# Tuning a minibinder against a bacterial lysozyme inhibitor

The target is the membrane-bound inhibitor of C-type lysozyme from Aquamicrobium, possibly a single domain of it: MHHLPLIAAAGLAACVVSAPAHAQQAQPHITLPLEASGEASMNTVTYTCGGETLSVSYVNADPNFLAILPVEGKSTVFASVIAASGARYAAGQYEWWSKGDDATLRDLTAGEDAKPVLECTSASE

The starting binder has 75 residues: SNVQTFDVTVYLLLRDEDGNEEWVEAEATLTVTLDDNVLEIDPEIDPPIKDKEIVGFKFAPGAEYRGTNFTVSYN

Computed backbone of the complex, before any changes:
Amino acid sequence: MHHLPLIAAAGLAACVVSAPAHAQQAQPHITLPLEASGEASMNTVTYTCGGETLSVSYVNADPNFLAILPVEGKSTVFASVIAASGARYAAGQYEWWSKGDDATLRDLTAGEDAKPVLECTSASE
Amino acid sequence: SNVQTFDVTVYLLLRDEDGNEEWVEAEATLTVTLDDNVLEIDPEIDPPIKDKEIVGFKFAPGAEYRGTNFTVSYN
Repeated sequence: MHHLPLIAAAGLAACVVSAPAHAQQAQPHITLPLEASGEASMNTVTYTCGGETLSVSYVNADPNFLAILPVEGKSTVFASVIAASGARYAAGQYEWWSKGDDATLRDLTAGEDAKPVLECTSASE
Repeated sequence: SNVQTFDVTVYLLLRDEDGNEEWVEAEATLTVTLDDNVLEIDPEIDPPIKDKEIVGFKFAPGAEYRGTNFTVSYN
């Protein structure tokens, strides 16, 4: 049993703009399409984490689910990952996990016995 | 349509003429436009990159995108 799975390359005609003949001083603009199978939505949840507020913006564009929140003072994009319960998002070494009104930010390089970087709660409506 | 912007750090993967690749950090504006199902990233690079191609990017410490997952344009 030695089947190599071939990922069918979707033949998207990428409009690759070759570098202009003269070197441009313009800044790049990057477009990343989110392939949503239905209606997309975004909502922002305000959390309290150790007495400080934290705003998290959730982008729901099935099958793309993102969480945008500050990490060390910079807004960081987290992508949804498989979770047994709640919603789990990852960005490099960081994990944002939410369940009900509770959420945590963890640094996965600190080990499972380390305390979360943030322990947060949101007010239920 | 609902549009939201965020100031983020991104990393750009630059490929030179010899095929060497290097990650470069940049501040950027991330724009989420739900009606178009698109993320737009406008990095500010000073000095502007020259003689190199952007072949990837990632959010710090975020997910990496390469190949045909995104398009790059210059205005």

No binding has been measured here, so every structure and outcome is a computed prediction.

The site has two parts. Target residues P28 to L34 form an extended segment that pairs with the binder's third and sixth strands through backbone hydrogen bonds, offering P28, I30 and L32 to nonpolar binder side chains. A broader target surface, including M42, S57, I68 and K74 to V77, meets the binder's first two strands and its F59 and P61.

Each round makes substitutions in the current lead, initially the starting binder.

## Round 1

The change is V38W+E44A+I45V+F59V, and the predicted hold on the target is looser. Binder W38 settles against target T31, while the smaller V45 and V59 still reach target P28 and V77. However, binder position 45 loses its backbone hydrogen bond to target Q27, and the bonds to target H29 and G92 also disappear. These losses may outweigh the new packing. The starting binder remains the current lead.

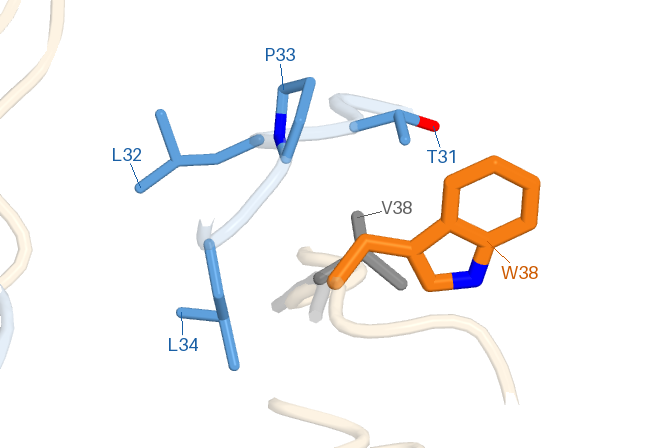
V38W beside target T31, L32, P33 and L34, with the old side chain gray, the new one orange and target residues blue. These views use one predicted model apiece and draw its polar contacts as dashes; a bond that most other predictions lack is treated as absent in the text.

## Round 2

The model says L12H+L30E+K50E+P61I greatly weakens the interface. It cannot place the variant reliably, so there are no new contacts to read. Binder L12 and L30 originally graze nonpolar target residues, and P61 rests on target T76, A91 and G92. Making the leucines polar could disturb the binder's own core, though that is conjecture. The set is dropped.

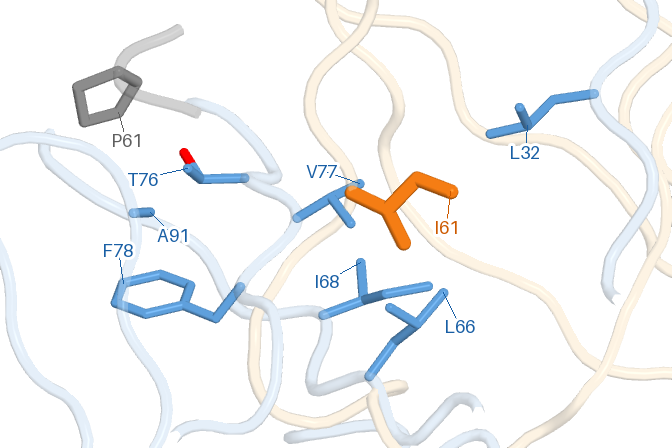
P61I laid onto the earlier pose, near target residues including T76, V77 and A91.

## Round 3

Owing to T9V+E44D+I45T+I54R, the complex is predicted to weaken sharply. Again no trustworthy pose emerges. In the current lead, binder T9 hydrogen-bonds to target K74, and binder I45 and I54 lie against target P28. Valine lacks threonine's hydroxyl, and the polar replacements for isoleucine probably suit the proline ring less well. Nothing carries forward.

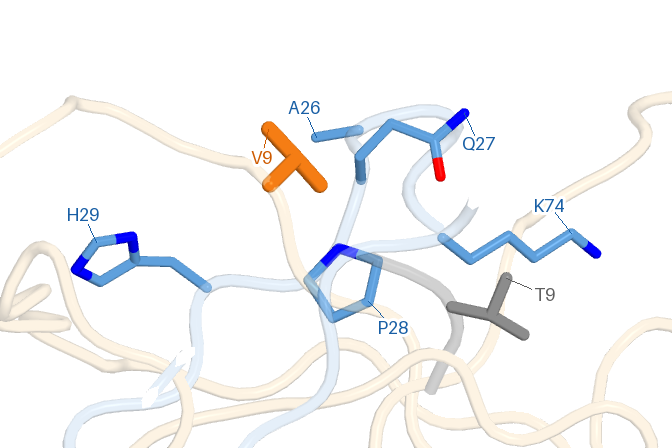
T9V laid onto the earlier pose, with target A26 to H29 and K74.

## Round 4

One would expect E27R+F59M to bind about as tightly as the current lead. Reversing the charge at binder position 27 removes a salt bridge to target K74, while binder M59 preserves nonpolar contact with target V77. Binder P61 also loses its backbone bond to target G92. Neither lost interaction appears essential, but the current lead stays.

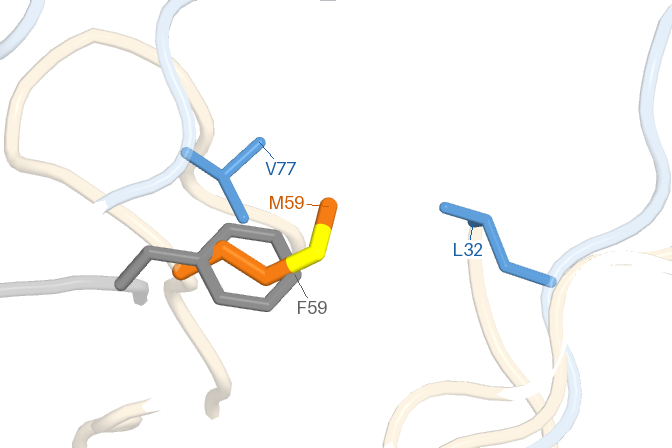
F59M with target L32 and V77.

## Round 5

A60L+N75D leaves the predicted hold about as it was. Binder A60 only brushes target T76, whereas leucine rests on both T76 and A91. Binder position 75 remains peripheral. Added contact need not improve a design, and neither substitution is kept.

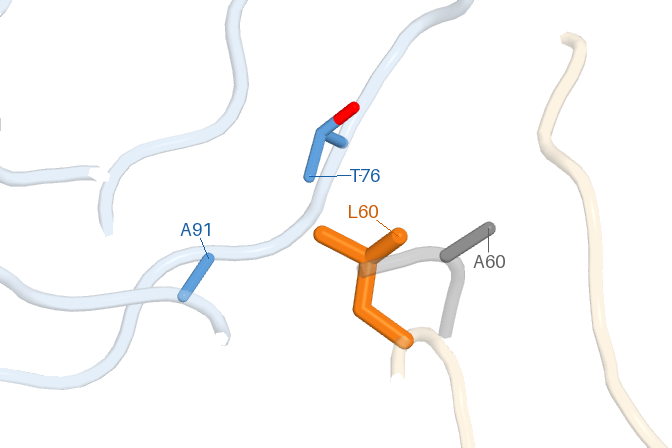
A60L with target T76 and A91.

## Round 6

The binder bearing L12F+N37T+L39V+D42P is predicted to stick less well than the current lead. The strand register, meaning which residues pair across the strands, slips: binder position 37 moves from target L34 to L32, and position 39 from target L32 to I30. Binder positions 40 and 42 lose their hydrogen bonds to target H29. Proline, lacking both aspartate's carboxylate and a backbone NH, is a plausible cause. The set is discarded.

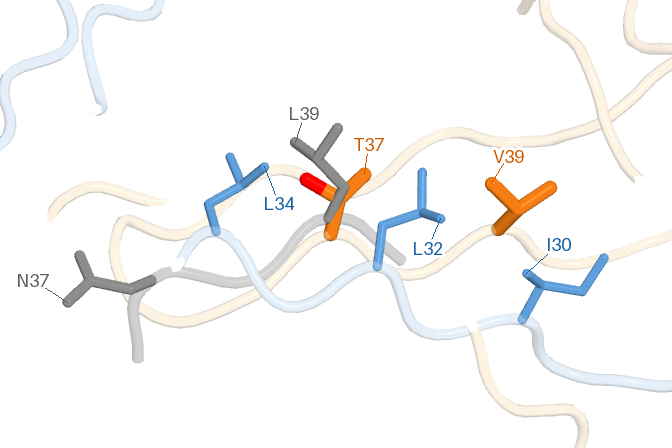
N37T+L39V with target I30, L32 and L34, the old binder laid onto the new pose.

## Round 7

The change is D7P+E44P+I45S+F57W, and the modelled hold loosens. Binder W57 covers target I30 and L32 as phenylalanine does, and binder P7 gains a backbone bond to target S75. Yet the pose shifts, and hydrogen bonds to target Q27, H29, K74 and G92 vanish. The new prolines may strain their strands. The current lead stands.

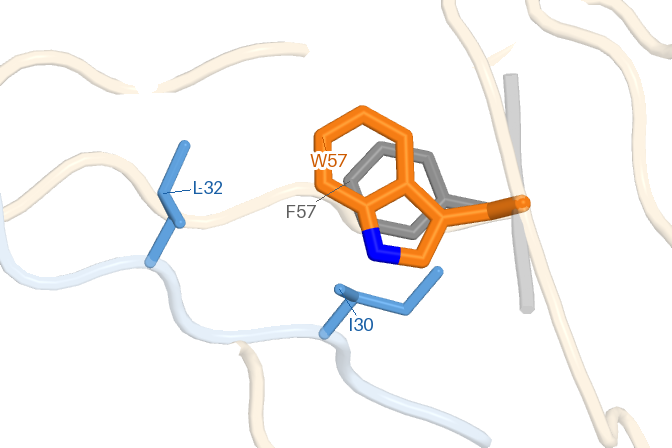
F57W with target I30 and L32.

## Round 8

The model says N2E+Q4K+V38I+I41L greatly strengthens the interface. Binder K4 retains contact with target M42 and adds hydrogen bonds to target T44 and S57. Lysine suits such a spot because its hydrocarbon stem can lie along methionine while its amine reaches hydroxyls.

Binder I38 sits more fully against target T31, L41 keeps its backbone bond but not its packing with target I30, and E2 makes no lasting contact. K4 is a likely contributor, although it is not tested alone. This variant becomes the current lead.

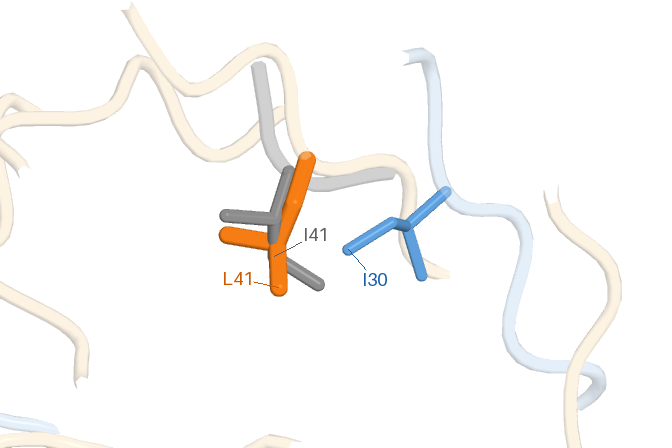
I41L with target I30.

## Round 9

Owing to F6Y+L34Q+E40K+F59D, the modelled complex weakens greatly. Binder Y6 adds a hydrogen bond to target S57, but the pose moves. Binder Q34 and D59 scarcely reach target M42 and V77, and binder K40 loses target H29. Polar replacements probably serve those nonpolar patches poorly, especially aspartate, whose charge is costly to bury. None is retained.

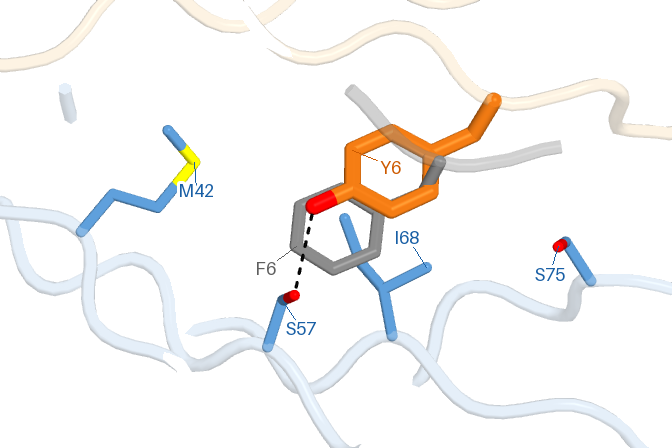
F6Y with target M42, S57, I68 and S75.

## Round 10

One would expect K4Q+T33D+I38V+L39I to bind more weakly than the current lead. Binder positions 38 and 39 keep their partners, and 33 stays off the interface. Glutamine at position 4 gives up the bonds to target T44 and S57, which may explain part of the decline, alongside lost interactions with target H29 and T76. The current lead is unchanged.

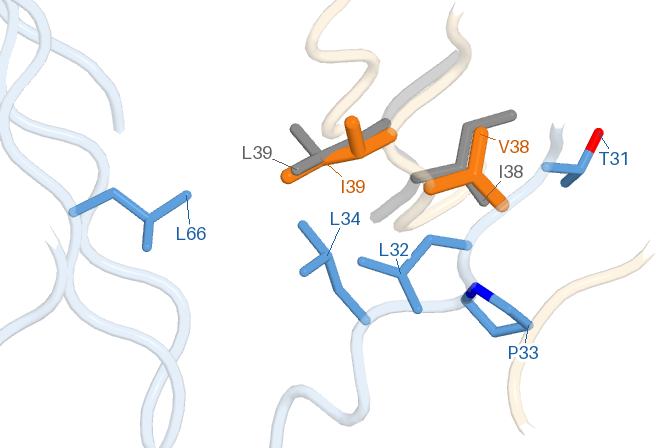
L39I+I38V with target T31 to L34 and L66.

## Round 11

F6M+L39F+F59V+P61V leaves the predicted hold far looser. All four original side chains rest on the target, with binder L39 against target L32 and L34. The replacements are also nonpolar, suggesting that shape matters too, but without a dependable pose the cause stays unresolved. The set is dropped.

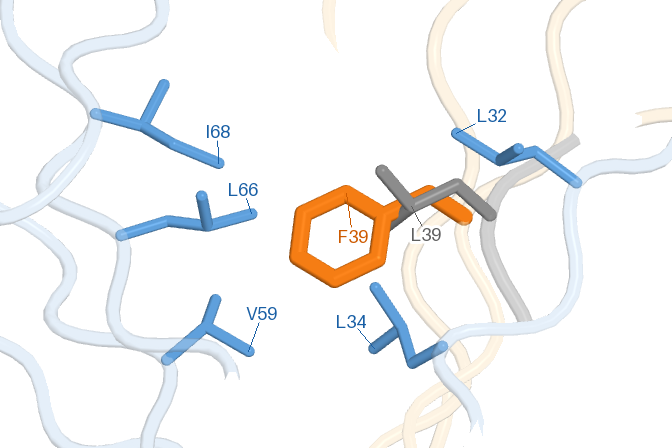
L39F laid onto the earlier pose, with target L32, L34, V59, L66 and I68.

## Round 12

The binder bearing D7S+N37W is predicted to stick far less well than the current lead. Binder position 7 hardly meets the target in either form. Binder W37 lies against target L34 and V59 but loses asparagine's backbone pairing with that L34. Accommodating the large ring may pull the loop out of line. Neither substitution is kept.

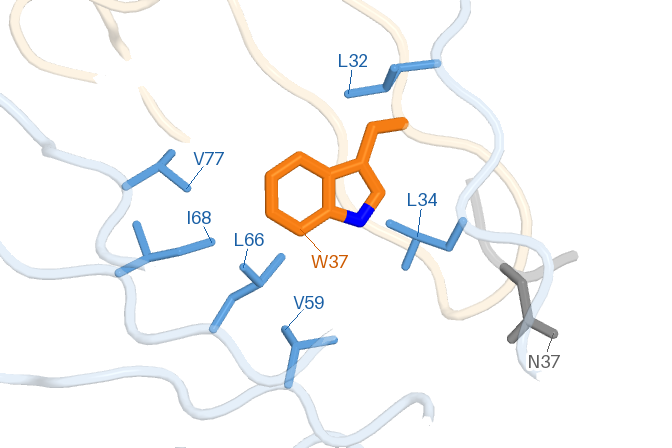
N37W with target residues including L32, L34 and V59, the old binder laid onto the new pose.

## Round 13

The change is E27Y+K50R+F57Y+T71I, and the computed hold is much looser. Binder Y27 trades the salt bridge with target K74 for packing, Y57 switches from target I30 to L32, and R50 reaches target Q25. Binder I71 stays paired with target T31, but binder N37 loses its backbone bond to target L34. Since round 4 tolerates losing the salt bridge, a poorly accommodated Y57 hydroxyl is one alternative explanation. The current lead stays.

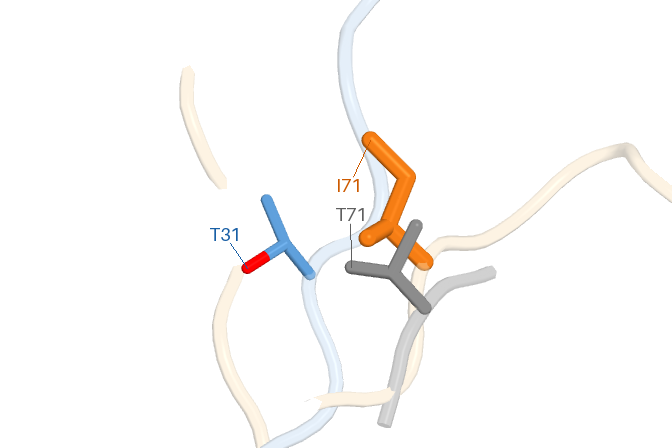
T71I with target T31.

## Round 14

The model says I38T+N69D strengthens the interface. Direct contacts change little: binder T38 still rests on target T31, and binder D69 still skims target L32 and P33. The gains are nearby, where binder E40 now touches and hydrogen-bonds to target T31, and binder L41 closes against target I30. Threonine favors strands and may help this one settle, though the two substitutions cannot be separated. This variant becomes the current lead.

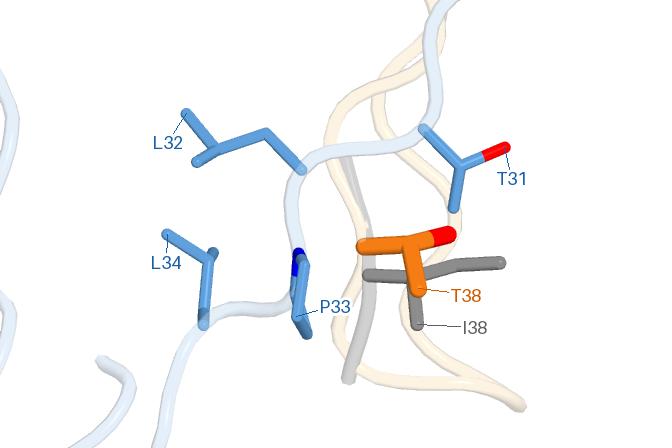
I38T with target T31, L32, P33 and L34.

## Round 15

Owing to K4Q+V72T, the complex is expected to weaken sharply. Binder Q4 again lacks the bonds to target T44 and S57, and binder E40 again loses its bond to target H29. Binder position 72 only grazes target P28 to I30 either way, although a hydroxyl there could unsettle internal packing. The echo of round 10 supports lysine without isolating it. Both substitutions are discarded.

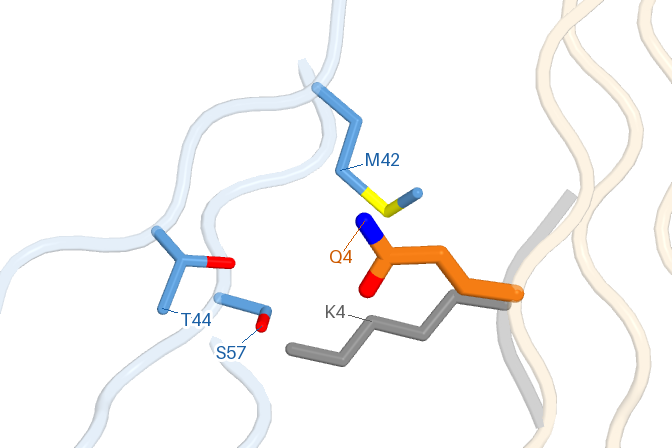
K4Q with target M42, T44 and S57.

## Round 16

One would expect T9D+D42T+I45F+S73L to bind far more weakly than the current lead. Binder D9 gains a salt bridge to target K74, and binder L73 preserves backbone pairing with target H29. However, binder T42 loses the hydrogen bond to H29, F45 the one to target Q27, and E40 the one to target T31. Fraying along the third strand probably outweighs the new charge pair. Nothing carries forward.

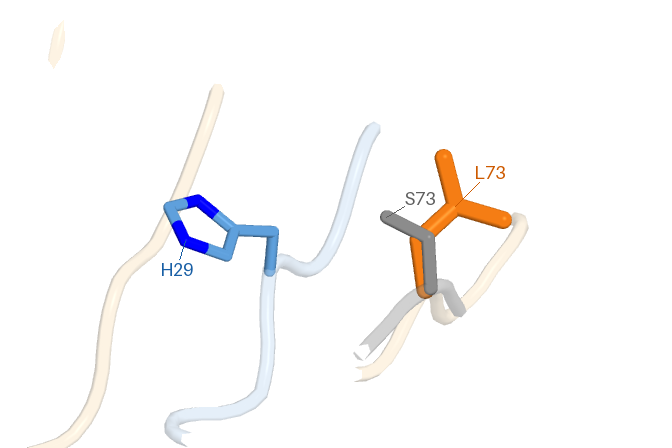
S73L with target H29.

## Round 17

P43M+P47L+A63P+T68P leaves the predicted hold tighter. Replacing binder P43, which rests on target P28, supplies a backbone NH, and M43 both pairs with and lies against target I30. The register shifts in the opposite direction to round 6: binder L39, L41 and I45 now pair with target L34, L32 and P28, while binder N37 bonds to target G38 and A40.

Binder P63 adds nonpolar contact with target V77 and A79, whereas L47 and P68 make little or none. The new pairing and packing plausibly outweigh the losses, which include binder K4's bond to target S57. This variant becomes the current lead.

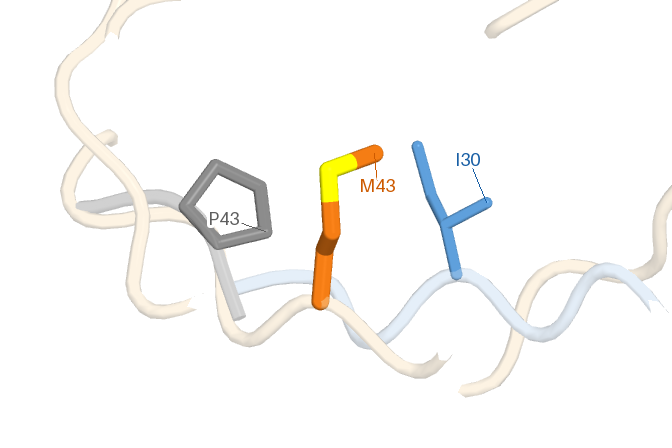
P43M with target I30, the old binder laid onto the new pose.

## The resulting design

The best design overall comes from round 17: SEVKTFDVTVYLLLRDEDGNEEWVEAEATLTVTLDDNTLELDMEIDLPIKDKEIVGFKFAPGPEYRGPDFTVSYN

It carries N2E+Q4K+V38T+I41L+P43M+P47L+A63P+T68P+N69D and is predicted to bind far better than the starting binder.

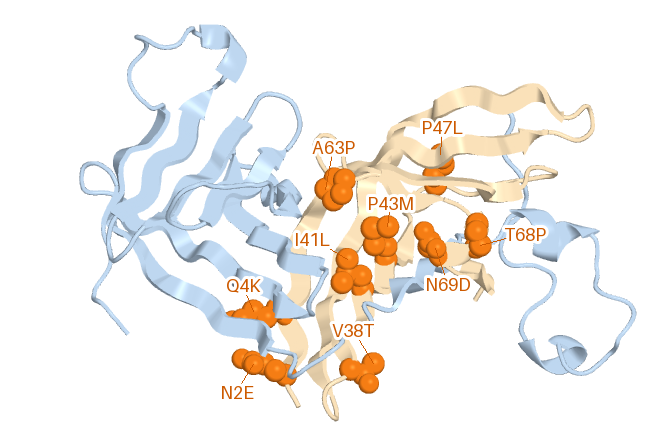
The final complex, with the target pale blue, the binder pale orange and side chains that differ from the start as orange spheres.

## What this target wants

The predictions favor a binder that pairs its backbone along target P28 to L34, using positions 39, 41, 43 and 45 on one side and 71 and 73 on the other. Nonpolar binder residues L41, M43, I45, I54, F57 and F70 cover that segment's hydrophobic side chains. Polar residues suit the intervening binder positions, with threonine at 38 and the acids E40 and D42 facing target T31 and H29.

On the broader surface, the favored designs keep binder F6 against target I68, binder L34 against target M42, and binder P61 against target T76 and A91. Target V77 takes a sizeable nonpolar residue at binder position 59, phenylalanine or methionine, joined in the best design by P63. Lysine is favored over glutamine at binder position 4, although its hydrogen bonds do not persist in the final pose.

The predictions argue against new prolines in the binder's strands, polar replacements at its hydrophobic contacts, a bulky ring at position 37, and losing the acids at 40 and 42. Each warning is inferred from grouped substitutions. Across those groups, a new local contact seldom makes up for hydrogen bonds lost along the paired strands unless new pairing takes their place.